# Mutating a nanobody against a PIN-family toxin

The starting design is a nanobody (VHH) modelled against a putative PIN-family toxin from a Bacillota toxin-antitoxin system.

Target sequence: MRIMIDTNVLISAILFPGSSPTITLQKVIEKHNLVLCSHIIDEVHIVFERKFPEKIKNLERFLSKLSYELVYTPLDIEMNKYPQIRDNGDLPILVSAILADVDIIITGDKDFQSIEIEKPIVLTPREFLNIY

Starting nanobody: EVQLVESGGGLVQTGGSLRLSCTASGSLIRRSFMGWYRQVPGTQYELVAGILPYGATDYEDSVKGRFTISRDNAKNTLYLQMNSLKPEDTGMYYCAGLRRGEGELSWGQGTQVTVSS

Modelled complex:
């Protein structure tokens, strides 16, 4: 399976070793194929620069060792081509996942949980770990 | 609540074939992750084969190329075709499904598969 993990799950996996997000990320890398979009990478950098500036070098080391497929988020998104979501800030991740044809998005975000699409499948970290 | 009923288990010789069936509640088979799990004695359940609502499949490495998961949406039935069976495939096989947002798998009662040497 090609699996995209959202920004918050990825940040949690980096910051809290042994946590549920870390276990989720490890299983995706070991048994599946991790996909990240450029929007997610940018958001992770923004959060670390703002909240954890002392950990920027740790972030860069983590990302350099992480096995993932990078896909590029479109700069101009035609909103009417895609399912409606309550928070337009989540649209770049959804669009990137659809265009990259990923199988699964892992997120705890309720806005993602409410959209009606056939592919990708949206799972929480808990749901993913219950399946796999 | 989802109701899942398995059938098709039994005793077969090494190299033989079995086809497991699982009948699920109405639209669940079309709208959920569905999978076949097995329990090896003394262990937790392991995912043998899974299928996503749009038809993408995933297999445990030891069964890849021998087992095929499929579904018939008109009959609300999930299948597992098991070919080239080995004694190591012996176990209790369970059908399970998850709708998005439910958090927990729904399980059938299981069907025994026994592969003789």
């Amino acid at each position: 399976m090609r699996i995209m993990i959202d920004t918050n799950v990825l940040i949690s996996a980096i910051l809290f070793p042994g946590s549920s997000p870390t276990i989720t990320l490890q299983k995706v890398i070991e048994k599946h194929n991790l996909v990240l979009c450029s929007h997610i990478i940018d958001e992770v950098h923004i959060v670390f620069e703002r909240k954890f500036p002392e950990k920027i070098k740790n972030l860069e080391r983590f990302l350099s060792k992480l096995s993932y497929e990078l896909v590029y988020t479109p700069l101009d998104i035609e909103m009417n081509k895609y399912p409606q979501i309550r928070d337009n800030g989540d649209l770049p991740i959804l669009v990137s996942a659809i265009l990259a044809d990923v199988d699964i998005i892992i997120t705890g975000d309720k806005d993602f949980q409410s959209i009606e699409i056939e592919k990708p499948i949206v799972l929480t970290p808990r749901e993913f770990l219950n399946i796999y | 609540e989802v109701q899942l009923v398995e059938s098709g288990g039994g005793l077969v010789q090494t190299g033989g074939s079995l086809r497991l069936s699982c009948t699920a509640s109405g639209s669940l088979i079309r709208r959920s992750f569905m999978g076949w799990y097995r329990q090896v004695p003394g262990t937790q359940y392991e995912l043998v084969a899974g299928i996503l609502p749009y038809g993408a499949t995933d297999y445990e490495d030891s069964v890849k190329g021998r087992f095929t998961i499929s579904r018939d949406n008109a009959k609300n039935t999930l299948y597992l075709q098991m070919n080239s069976l080995k004694p190591e495939d012996t176990g209790m096989y369970y059908c399970a499904g998850l709708r998005r947002g439910e958090g927990e798998l729904s399980w059938g009662q299981g069907t025994q598969v026994t592969v003789s040497s």

All structures and binding effects here are computed, not measured. Residues are numbered sequentially along each chain, without an antibody numbering scheme.

The nanobody sits mainly against the target's C-terminal region. In its CDR2 loop, L52, P53 and Y54 gather around target I121. Its CDR3 loop hydrogen-bonds to the target backbone at Q113 and I115 and runs along the helix carrying target R126, E127, N130 and I131. Binder F33 in CDR1, with framework residues Y37 and L47, covers target I131 and Y132. Mutations always refer to the binder.

## 1. L52V and L98Q

Binder L52 in CDR2 rests on target M1 and I121, while L98 in CDR3 lies against target E127 and I131. The variant is strongly disfavored by the calculation relative to the start, and has no reliable pose. Shortening one leucine and making the other polar may weaken both nonpolar patches, though their effects cannot be separated.

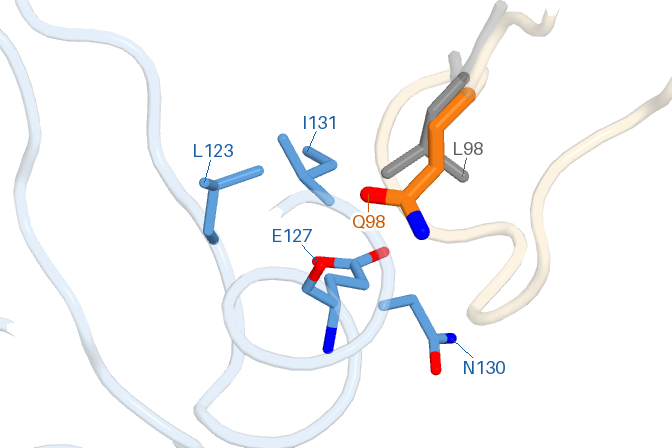
L98Q near target L123, E127, N130 and I131, with the old side chain gray, the new one orange and target residues blue. These views use one predicted model apiece and draw its polar contacts as dashes; the description keeps to bonds found in a majority of the models.

## 2. F33L and L52W

Binder F33 touches target I131, and binder L52 touches target M1 and I121. This pair is predicted to be very harmful, and the nanobody cannot be placed with confidence. Tryptophan may be too bulky at position 52, or leucine may cover target I131 less well than a ring does.

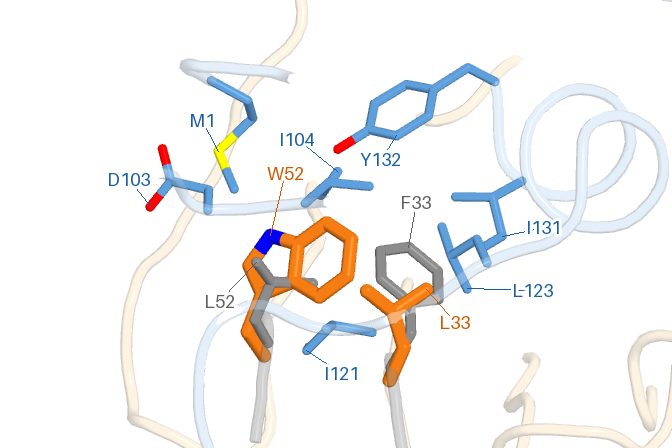
L52W and F33L among target residues including M1, I104, I121, I131 and Y132.

## 3. G103W

Binder G103 in CDR3 hydrogen-bonds through its backbone to target E127 and N130. Tryptophan here is computed to be highly unfavorable, so the start remains the best design so far. No dependable pose emerges. Glycine permits close approach and unusual backbone angles, and the loop may need either.

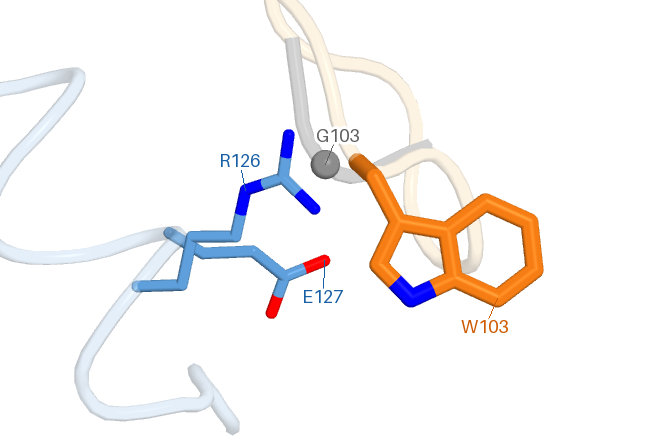
G103W beside target R126 and E127.

## 4. A56K

Binder A56 in CDR2 only grazes target M1 and D103. The mutation is favored by the calculation, and this variant becomes the best design so far.

The lysine lies against both target residues and forms a salt bridge with target D103. Its length and positive charge probably exploit an acidic site that alanine could hardly reach. Elsewhere, binder E104 gains a hydrogen bond to target N130.

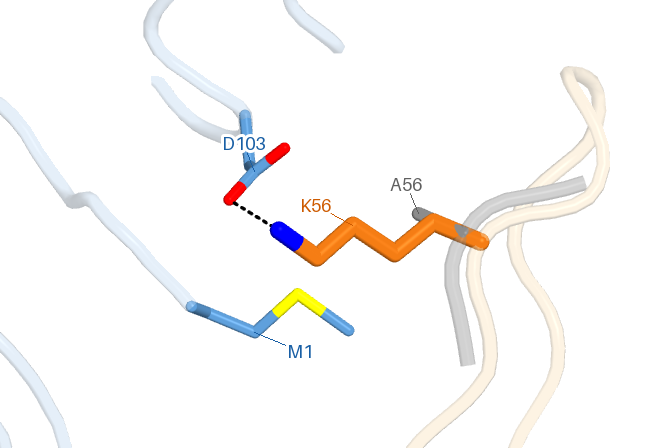
A56K beside target M1 and D103.

## 5. R100Q

In the A56K design, R100 of CDR3 contacts target Q113 and hydrogen-bonds to the backbone of target Q113 and I115. Glutamine is predicted to be harmless but no better, and is not kept.

It retains the bond to target Q113 and now meets target V122, bonding to its backbone, while binder Y54 loses contact with target I121. One hydrogen-bond donor apparently substitutes for another, with no need for the charge.

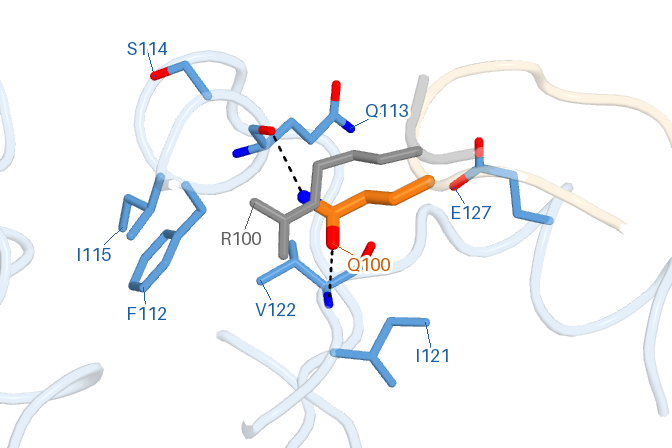
R100Q among target residues including Q113, I115 and V122.

## 6. D58I and L98Y

Binder D58 in CDR2 touches target M1, and binder L98 touches target E127 and I131. The variant is inferior by the score to the A56K design.

The isoleucine adds contact with target Y132, and the tyrosine hydrogen-bonds to target E127. However, hydrogen bonds from binder Y54 to the target D103 backbone and from binder G103 to target N130 disappear, and binder K56 leaves target M1. Accommodating the new side chains may cost more than their contacts return.

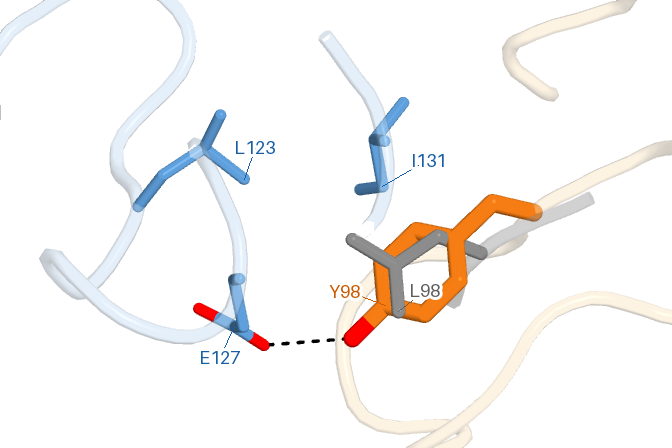
L98Y beside target L123, E127 and I131.

## 7. L52N and Y54F

Binder L52 sits on target M1 and I121. Nearby Y54 hydrogen-bonds to target D103 and leans on target E118, K119 and I121. Together the mutations are strongly disfavored by the calculation, leaving no trustworthy pose. Asparagine brings a polar amide to a nonpolar patch, and phenylalanine lacks the tyrosine hydroxyl; this variant alone cannot say which matters.

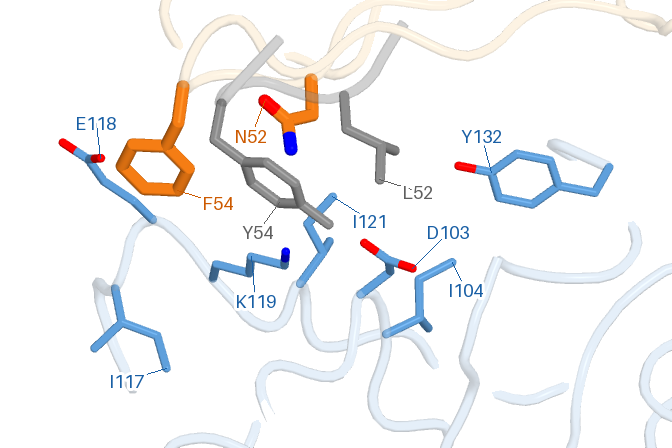
Y54F and L52N among target residues including D103, I104, E118, K119 and I121.

## 8. L52P and G103P

Prolines replace the leucine on target M1 and I121 and the glycine bonded to target E127 and N130. The result is far inferior by the score.

The nanobody shifts, with P52 keeping only target I121 and P103 only the bond to target N130. Binder Y54 trades its hydrogen bonding from target D103 to E116. Proline restricts the backbone and has no amide hydrogen to donate, so either loop could be distorted.

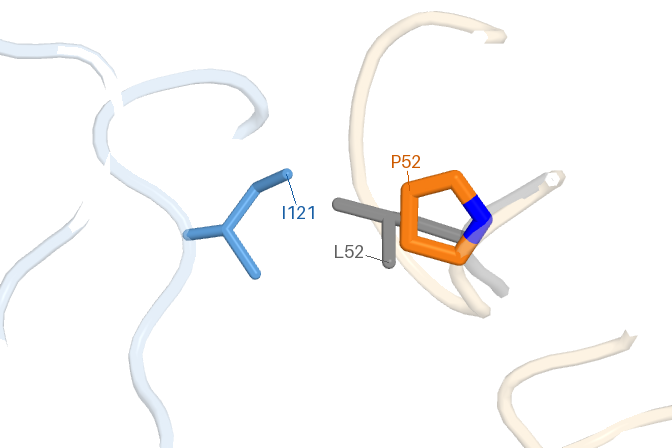
L52P near target I121, with the old binder overlaid on the new pose.

## 9. F33W and G103N

Binder F33 covers target I131, and the backbone of binder G103 engages target E127 and N130. The pair is computed to be unfavorable.

Tryptophan still covers target I131. Asparagine touches target R126 and keeps the backbone bond to target N130 but not to E127, while binder E104 loses its bond to target N130. The losses lie in CDR3, which suggests, without proving, that replacing the glycine is the problem.

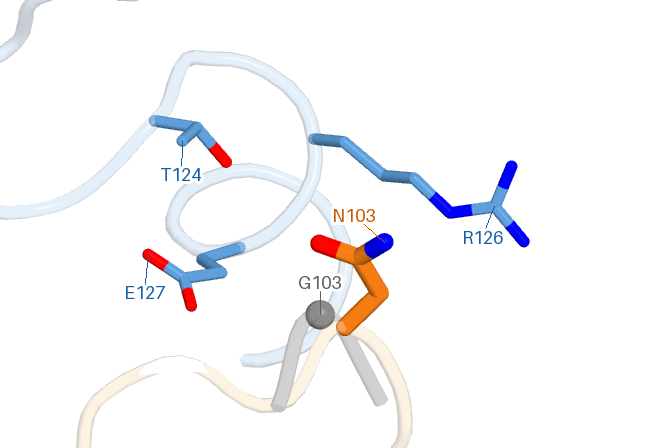
G103N beside target T124, R126 and E127.

## 10. L98Y and G101T

Within CDR3, L98 rests on target E127 and I131, and the G101 backbone hydrogen-bonds to target E127. These mutations are predicted to be harmful.

The tyrosine again bonds to target E127, but threonine finds no lasting contact. Binder G103 and E104 lose their bonds to target N130, and the salt bridge to target R126 breaks. Added bulk may be levering the loop away from the helix.

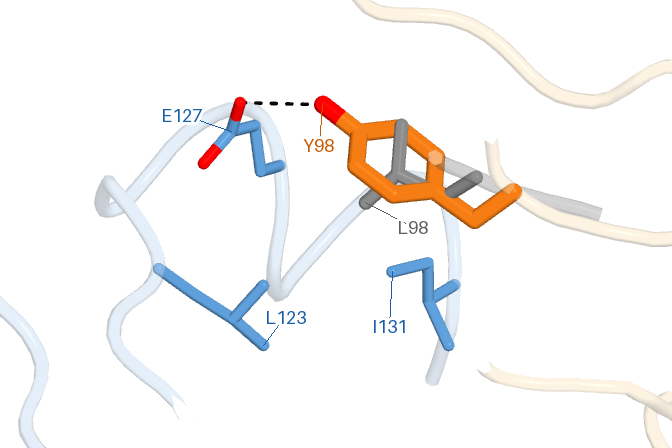
L98Y with target L123, E127 and I131.

## 11. R100Q and E104D

Binder R100 bonds to the backbone of target Q113 and I115. Binder E104, also in CDR3, forms a salt bridge with target R126 and a hydrogen bond with target N130. The variant is level by the score with the A56K design and is not kept.

Glutamine again bonds to target Q113 and V122, and aspartate preserves the glutamate's interactions, so the shorter acid seems to reach far enough. Binder G101 gains a bond to target Q113, while binder Y54 slips off target E118 and I121.

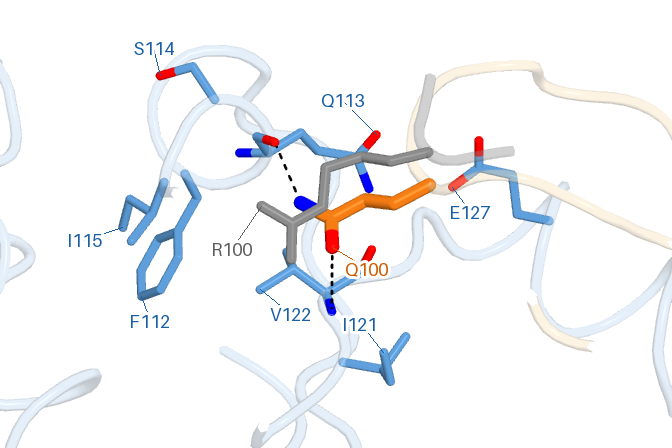
R100Q with nearby target residues including Q113, I115, V122 and E127.

## 12. K56A and L105A

Binder K56 touches target M1 and pairs with target D103, while L105 in CDR3 lies on target N130 and I131. The double mutation is computed to be very unfavorable, with no credible pose.

K56A removes the charge behind the salt bridge, but it only restores the starting residue, with which the nanobody did dock. That points to L105A as an additional cost, probably through lost nonpolar contact with the helix.

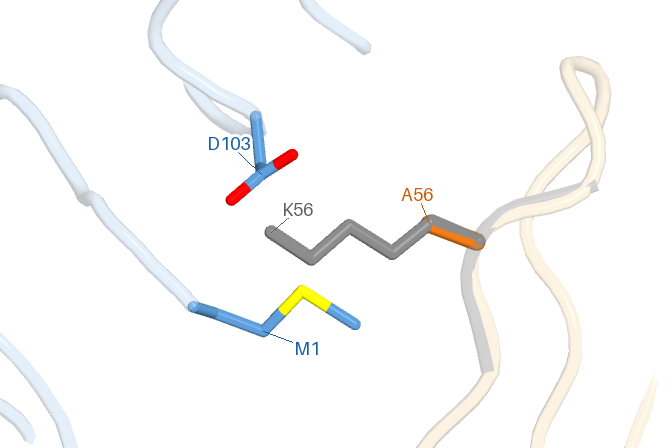
K56A beside target M1 and D103.

## 13. P53Q and L105V

Binder P53 in CDR2 contacts target I121, and binder L105 contacts target N130 and I131. The calculation neither favors nor disfavors the pair, and the A56K design remains the best so far.

Glutamine only brushes target I121, and valine keeps target N130 but not I131. Binder F33 gains contact with target Y132, while some hydrogen bonding is lost elsewhere. The proline appears dispensable, and valine may retain enough bulk where alanine did not.

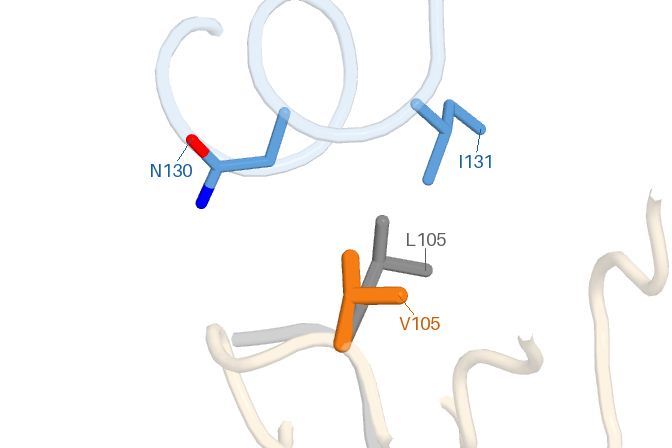
L105V beside target N130 and I131.

## 14. Y54S and E104D

Binder Y54 bonds to target D103 and spreads over target E118, K119 and I121; binder E104 engages target R126 and N130. The variant is superior by the score, and both mutations join A56K in the best design so far.

Serine touches only target K119, while aspartate keeps the glutamate's partners. Binder L52 gains target I104, although binder K56 lies less closely against target D103. Since E104D appeared neutral in variant 11, Y54S is the likelier contributor, perhaps by letting CDR2 settle differently. The tyrosine's hydrogen bonds seem expendable, which casts suspicion on L52N in variant 7.

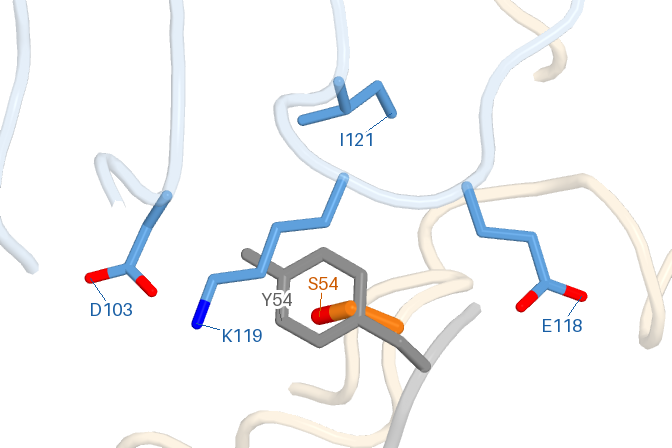
Y54S near target D103, E118, K119 and I121.

## 15. R31F and P53I

Binder R31 in CDR1 scarcely reaches target E116, and binder P53 rests on target I121. The pair is predicted to be helpful, and both mutations are carried forward.

Isoleucine lies against target E118, whereas phenylalanine has no persistent target contact. Binder S32 now meets target I121, and binder R100 bonds to the target I117 backbone. Meanwhile, binder D58 leaves target M1, and binder G101 and E102 lose their bonds to target E127. This mixed exchange does not clearly explain the gain, and neither mutation can take sole credit.

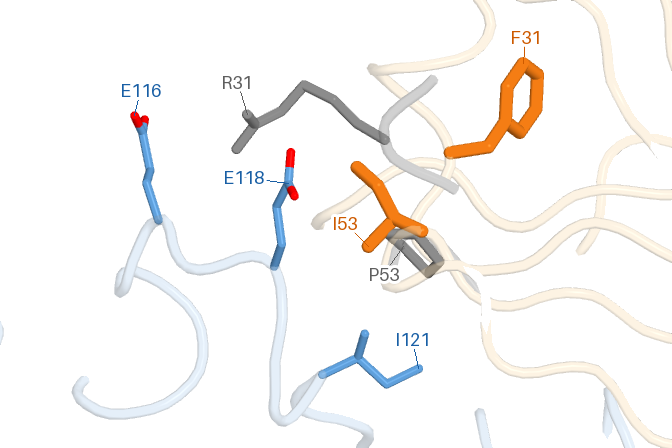
P53I and R31F near target E116, E118 and I121.

## 16. G103R

Binder G103 still bonds through its backbone to target E127 and N130. Arginine is strongly disfavored by the calculation compared with variant 15.

The pose changes, taking the arginine to target I46 and R50, outside the original site. Binder S32 and R100 lose their recently gained contacts. As with tryptophan, a large side chain probably does not fit the loop's original arrangement.

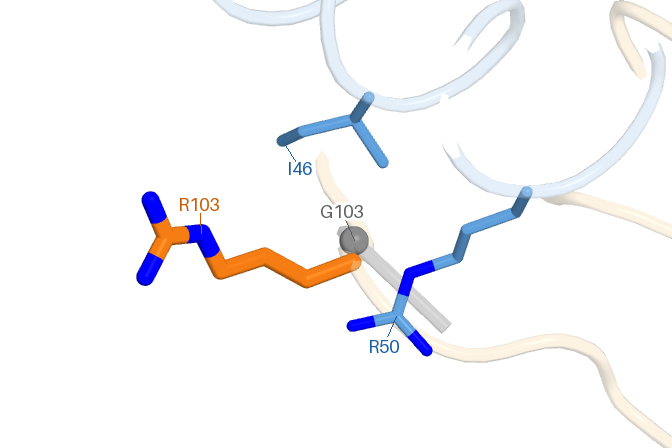
G103R near target I46 and R50, with the old binder overlaid on the new pose.

## 17. S54D

Binder S54 touches target K119. Aspartate here is computed to be unfavorable and is not kept.

It forms a salt bridge with target K119 but also sits close to the negatively charged target D103, and binder L52 loses target I104. Repulsion and lost packing plausibly outweigh the new charge pair.

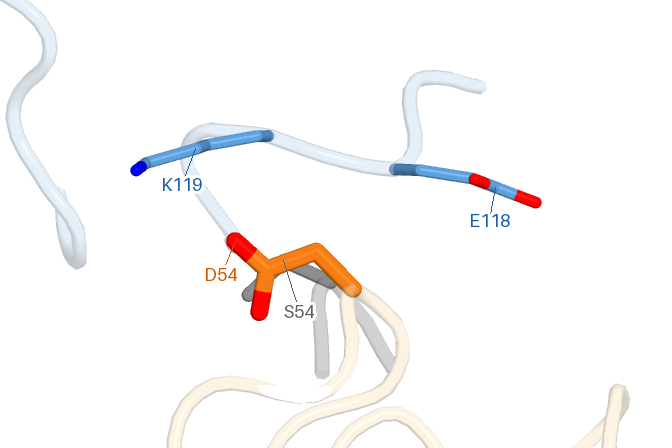
S54D beside target E118 and K119.

## The final design and what the target wants

The overall best is variant 15, carrying R31F, P53I, Y54S, A56K and E104D. It is far superior to the start by the score, and its interface is predicted with confidence.

Final nanobody: EVQLVESGGGLVQTGGSLRLSCTASGSLIRFSFMGWYRQVPGTQYELVAGILISGKTDYEDSVKGRFTISRDNAKNTLYLQMNSLKPEDTGMYYCAGLRRGEGDLSWGQGTQVTVSS

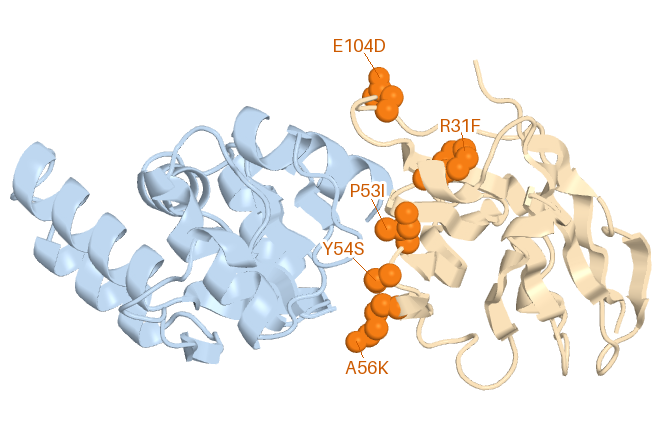
The whole final complex, with the target pale blue, the binder pale orange and side chains that differ from the start as orange spheres.

In CDR2, the predictions favor leucine at binder position 52, against target M1, I104 and I121. Every replacement fared far worse, although each came with another mutation. They also favor lysine at 56 to pair with target D103, the only gain traced to a single mutation. Small, neutral serine suits position 54, where an acid is best avoided. Position 53 is more permissive, with isoleucine favored alongside phenylalanine at 31.

In CDR3, the predictions favor glycine at binder position 103, whose backbone meets target E127 and N130. Large side chains there are especially costly. Either acid serves at binder position 104 opposite target R126, and either arginine or glutamine at 100 can donate hydrogen bonds to the target backbone.

Around the target's C-terminal end, the favored designs keep binder F33, Y37 and L47, along with leucines at 98 and 105. Evidence from paired mutations argues against tyrosine or glutamine at 98 and alanine at 105, where valine is tolerated. Throughout, the predictions tend to disfavor changes that loosen CDR3's hold on target R126 and N130, even when they add contacts elsewhere.